The starting design is a nanobody of 117 residues, modelled against a helical, largely acidic surface of its target, a Rothia protein containing a putative MazG NTP pyrophosphohydrolase catalytic core domain. Every structure and binding outcome described here is computed, not measured.

Target sequence: MLKNDDYVYDMRDDDYYPPHLVQKVADELRKFDELLEAGERDPQKIQARADEVTKNINTLADEFDEEDSEIETVARESIAETFYLILKEYGLEEDFDIEELIAERDW

Starting nanobody: QLQLVESGGGLVQAGGSLRLSCTASGSAYRMGWFRQGPGKEREFVASIRVDIGLPYYVDSVKGRFTISRDNAKNTLYLQMNSLKSEDTAVYYCAARASRRTIHYDHWGKGTRVTVSS

Numbering runs sequentially along each chain, with no antibody scheme. Target Glu77 forms a salt bridge with binder Arg30 and hydrogen bonds with binder Ser47 and Tyr104. Binder Arg30 and Arg49 pair with target Glu81, and binder Arg96 with target Asp10. The binder's Ile52 and Leu54 rest against target Tyr84, while its Tyr56 lies across target Arg76, Glu77, Ala80 and Arg105.

## Design 1: Y29R and R30I

With Y29R and R30I together, computed binding goes down sharply, and no reliable pose emerges. Binder Tyr29 only grazes target Asp10 and Glu81, whereas Arg30 bridges to target Glu77 and Glu81. Isoleucine cannot pair with these acids, which is a plausible cause, although the substitutions are not separated here.

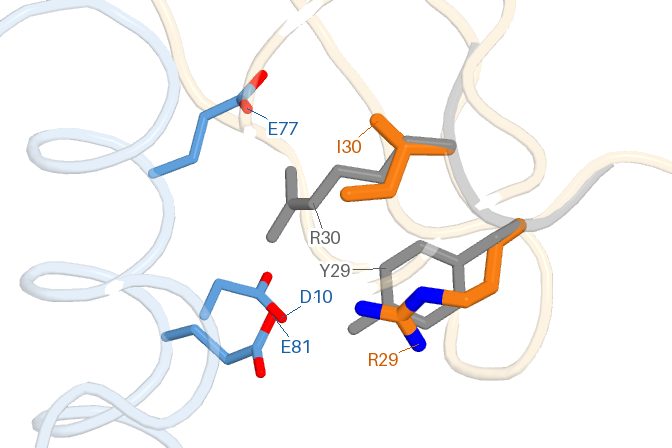
Y29R and R30I laid onto the earlier pose near target Asp10, Glu77 and Glu81, with old side chains gray, new ones orange and target residues blue. Only one of the repeated predictions is pictured each time, with dashes for its possible hydrogen bonds; the text goes by what most predictions agree on, which may be fewer bonds.

## Design 2: Y29P

Y29P comes out behind the starting design in the prediction, with an uncertain placement on the target. The tyrosine's faint contacts explain little. Proline restricts the backbone and may distort the loop carrying binder Arg30.

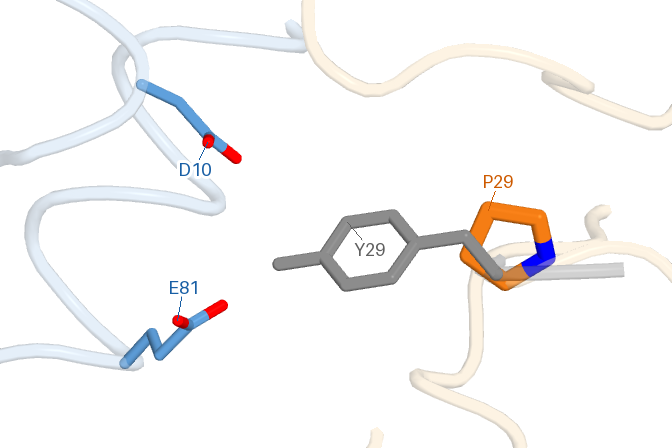
Y29P beside target Asp10 and Glu81.

## Design 3: L54R

L54R is predicted to be highly damaging. Binder Leu54 lies against target Glu81 and Tyr84, but the arginine design finds no convincing pose. Despite the nearby acid, this spot seems to prefer a nonpolar side chain.

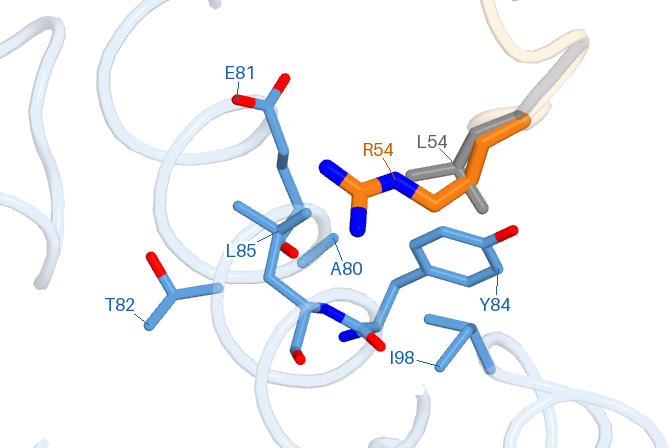
L54R laid onto the earlier pose, near target Ala80, Glu81, Tyr84 and Ile98.

## Design 4: S47K

The S47K design is predicted to bind far more weakly. Binder Ser47 hydrogen-bonds to target Glu77, and with lysine the complex cannot be placed reliably. The charge is complementary, so the likely problem is a lack of room.

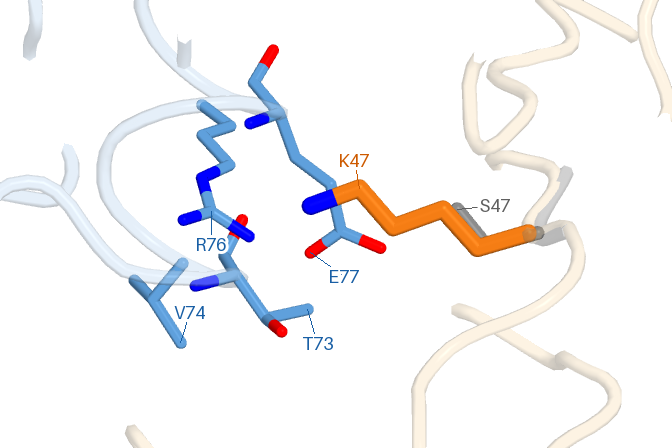
S47K laid onto the earlier pose, near target Thr73, Val74, Arg76 and Glu77.

## Design 5: L54F and H103R

Computed binding goes up with L54F and H103R. Binder Phe54 keeps leucine's contacts with target Glu81 and Tyr84 and also reaches Ala80 and Ile98. Binder Arg103 forms a salt bridge with target Asp14, which histidine only brushes. Elsewhere, binder Arg30 gains a bridge to target Asp10, while binder Tyr56 lets go of target Arg105. Broader nonpolar packing, new charge pairing or both could be responsible. Both substitutions are carried forward in the best design so far.

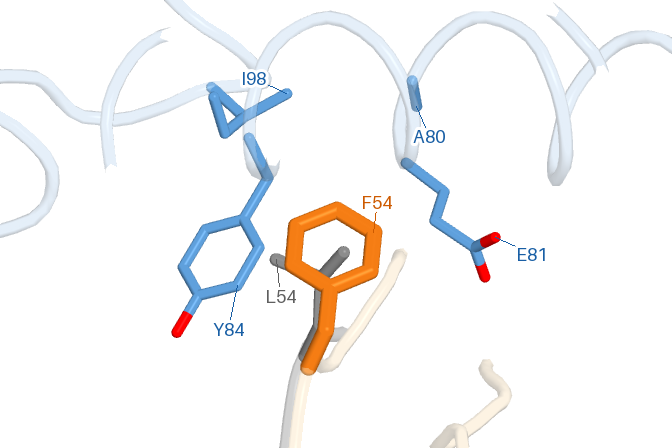
L54F among target Ala80, Glu81, Tyr84 and Ile98.

## Design 6: Y56V

Y56V is predicted to be deleterious. Valine still meets target Arg76 and Glu77 but misses Ala80, suggesting that the ring's reach matters. Binder Tyr29 and Arg30 also lose their hold on target Asp10, and new contacts from binder Phe44 and Tyr57 apparently do not compensate.

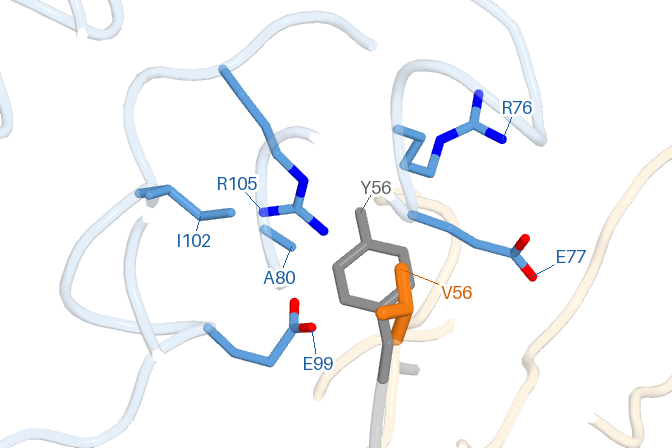
Y56V with target residues including Arg76, Glu77 and Ala80.

## Design 7: S47E

S47E comes out far behind in the prediction, without a dependable pose. It replaces a small hydrogen-bond donor with a longer, negative side chain next to target Glu77, probably adding repulsion to crowding.

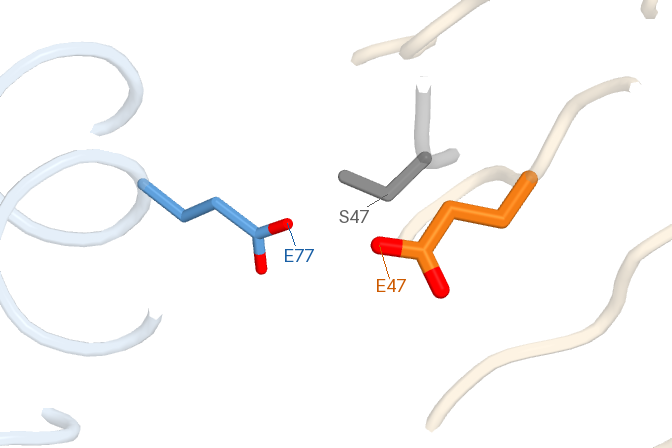
S47E beside target Glu77.

## Design 8: S47Y

Computed binding goes down steeply with S47Y, and the pose is again unresolved. Tyrosine has a hydroxyl like the one serine offers target Glu77, but on a bulky ring. Since positive, negative and aromatic replacements all fare badly, size is the simplest shared explanation.

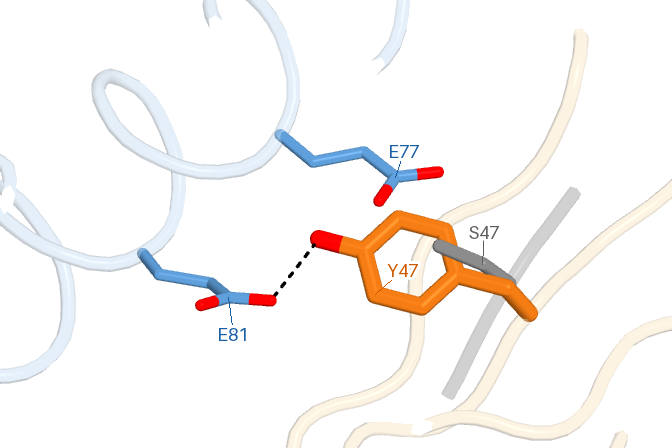
S47Y near target Glu77 and Glu81.

## Design 9: R30K and R96K

Together, R30K and R96K are predicted to be strongly deleterious. Binder Lys30 keeps the bridges to target Asp10 and Glu81 and adds one to Glu77, but binder Lys96 scarcely reaches Asp10, the arginine's partner. Binder Tyr57 also loses its backbone hydrogen bond to target Glu99. Conserving charge appears insufficient.

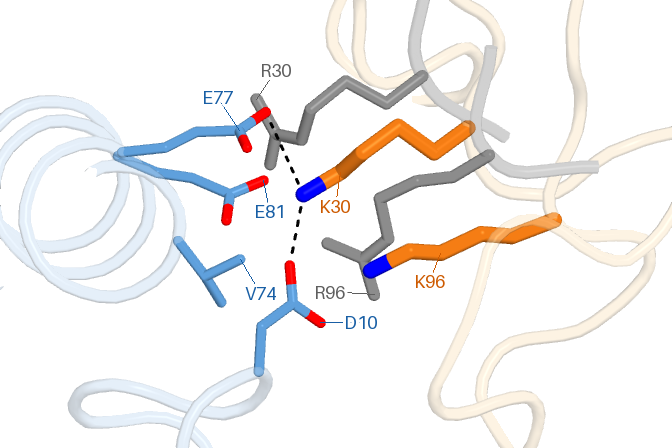
R30K and R96K with target Asp10, Val74, Glu77 and Glu81.

## Design 10: R96K

With R96K alone, the nanobody is predicted to bind more weakly. The salt bridge to target Asp10 survives, although binder Arg99 loses a hydrogen bond to target Tyr9. Arginine's flat guanidinium group may engage the carboxylate with better geometry than lysine's amine.

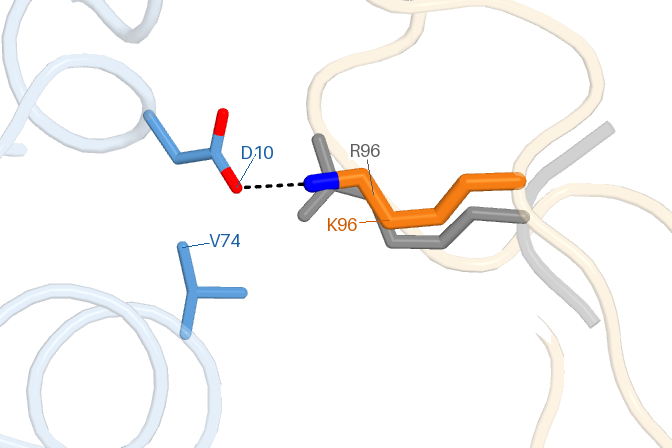
R96K near target Asp10 and Val74.

## Design 11: R30K

R30K on its own comes out behind in the prediction. Lysine pairs with target Asp10, Glu77 and Glu81, but lacks arginine's packing against Glu77, so shape may matter alongside charge. Each lysine substitution costs less than the pair, suggesting that both contribute in design 9.

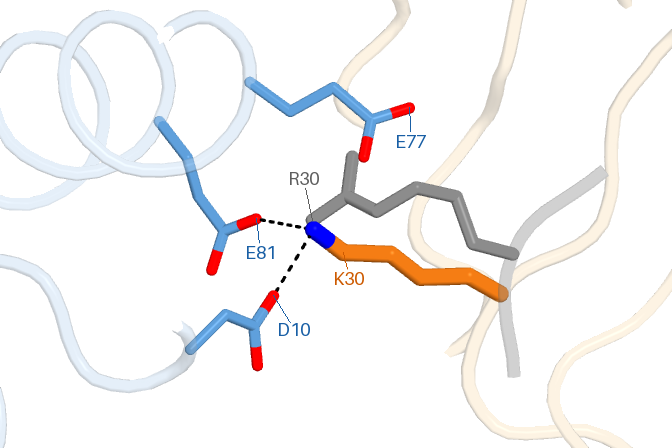
R30K among target Asp10, Glu77 and Glu81.

## Design 12: R49K

R49K is predicted to be neutral. Lysine reproduces both the packing and the salt bridge with target Glu81, so either long, positive side chain seems adequate here. The best design so far keeps Arg49.

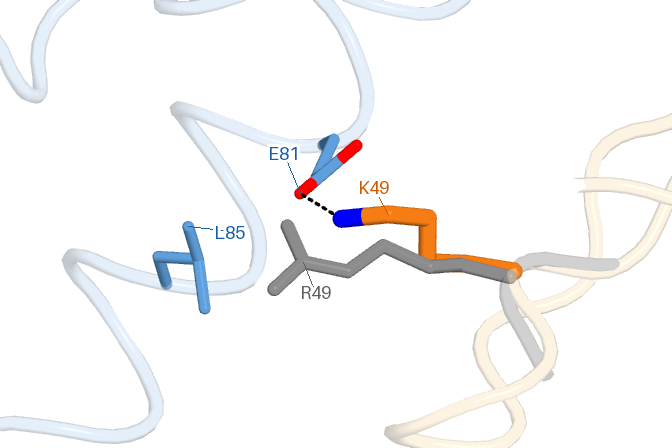
R49K beside target Glu81 and Leu85.

## Design 13: P55K

P55K comes out ahead in the prediction and is carried forward. Neither proline nor lysine does more than skim target Glu99. However, binder Tyr56 regains its hydrogen bond to target Arg105, and binder Lys62 forms a salt bridge with Glu99. The benefit may be indirect, through a freer backbone or extra positive charge near an acidic surface.

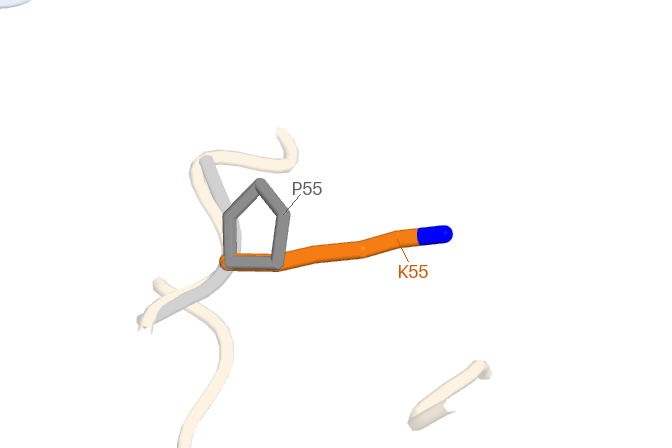
P55K, with no target residue close enough to be drawn.

## Design 14: R49L

R49L is predicted to be severely damaging. Leucine still touches target Glu81 but cannot form the salt bridge, and binder Tyr29 and Phe34 lose contacts with target Asp10 and Thr73, respectively. Given that lysine is tolerated, the missing charge is the likely cause.

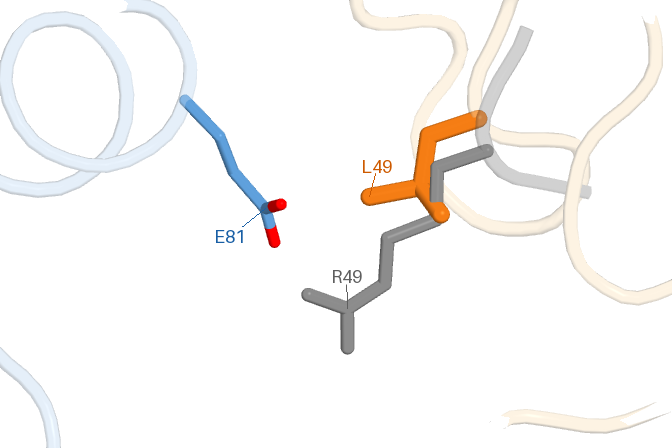
R49L beside target Glu81.

## Design 15: Y104I

The Y104I design is predicted to bind much more weakly. Binder Tyr104 both presses against target Glu77 and hydrogen-bonds to it, whereas isoleucine makes no lasting target contact. Binder Arg30 also stops packing against Glu77. Tyrosine's length and hydroxyl probably suit this acid better than a short hydrocarbon does.

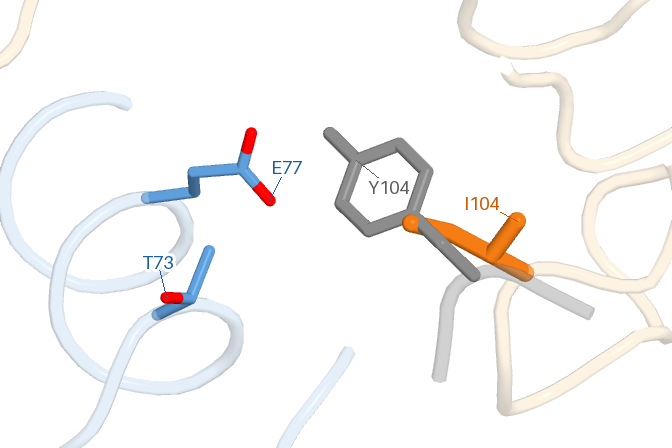
Y104I near target Thr73 and Glu77.

## Design 16: I102P

I102P is predicted to be beneficial and joins the best design so far. Isoleucine rests on target Asp14, while proline only brushes Asp14 and Val74, so the contacts do not explain the gain. Proline may steady the binder loop in a suitable shape.

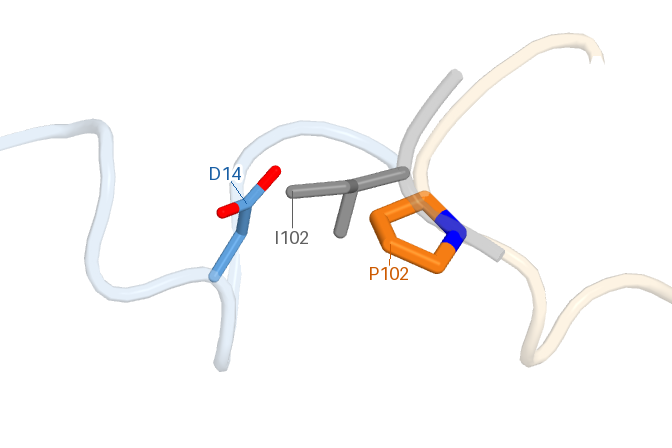
I102P beside target Asp14.

## Design 17: R49H and P102L

Computed binding goes down when R49H is combined with P102L. Histidine, shorter and mostly uncharged, gives up the salt bridge to target Glu81. Leucine restores packing against target Asp14 but removes proline's backbone constraint. Either substitution could account for the decline.

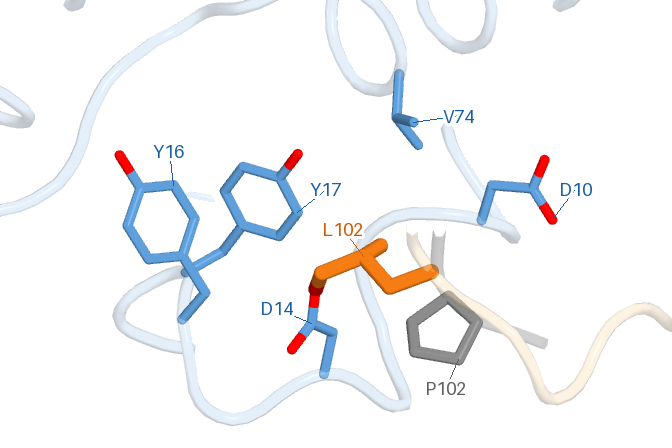
P102L near target Asp10, Asp14, Tyr16, Tyr17 and Val74.

## Design 18: R96N

R96N comes out behind in the prediction. Asparagine is short and neutral, and no stable contact replaces arginine's bridge to target Asp10. Binder Pro102 now meets Asp10, and binder Arg103 reaches target Tyr16 and Glu72, apparently without making up the loss.

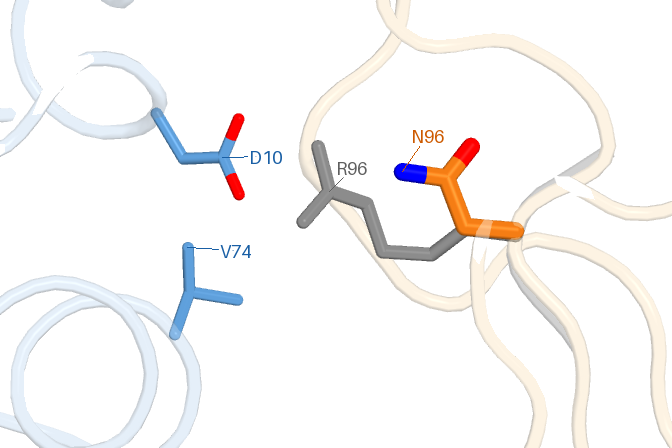
R96N near target Asp10 and Val74.

## The final design and what the target favors

The best design overall is design 16, which carries L54F, P55K, I102P and H103R and is predicted to bind far more tightly than the starting nanobody.

Final sequence: QLQLVESGGGLVQAGGSLRLSCTASGSAYRMGWFRQGPGKEREFVASIRVDIGFKYYVDSVKGRFTISRDNAKNTLYLQMNSLKSEDTAVYYCAARASRRTPRYDHWGKGTRVTVSS

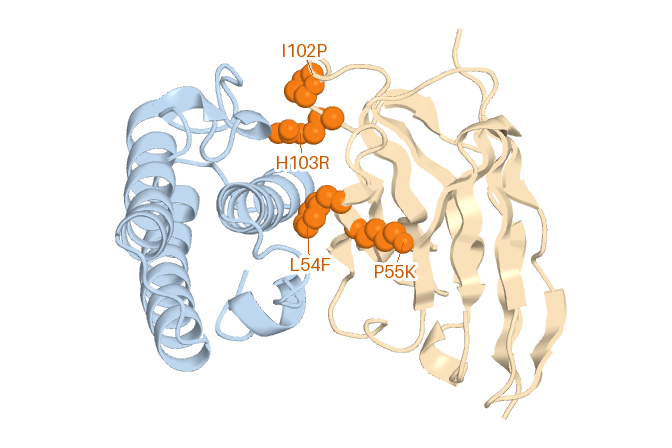
The whole final complex, with the target pale blue, the binder pale orange and side chains that differ from the start as orange spheres.

The predictions favor a binder that meets the target's Asp10, Glu77 and Glu81 with well-fitted positive charges and hydrogen-bond donors. On the binder, that means arginine at 30 and 96, arginine or lysine at 49, a small serine at 47 and tyrosine at 104, with Tyr29 also bonding to target Asp10.

Beside this polar center, they favor aromatic rings along the target helix that bears Ala80: tyrosine at binder position 56 and phenylalanine at 54, the latter assessed only together with Arg103, which pairs with target Asp14. Lysine at binder position 55 and proline at 102 are favored despite little direct contact.

The changes to avoid in the binder, by these predictions, are bulk at 47, arginine at 54, proline at 29, loss of charge at 49 or 96, lysine at 30 or 96, and smaller aliphatic side chains at 56 or 104.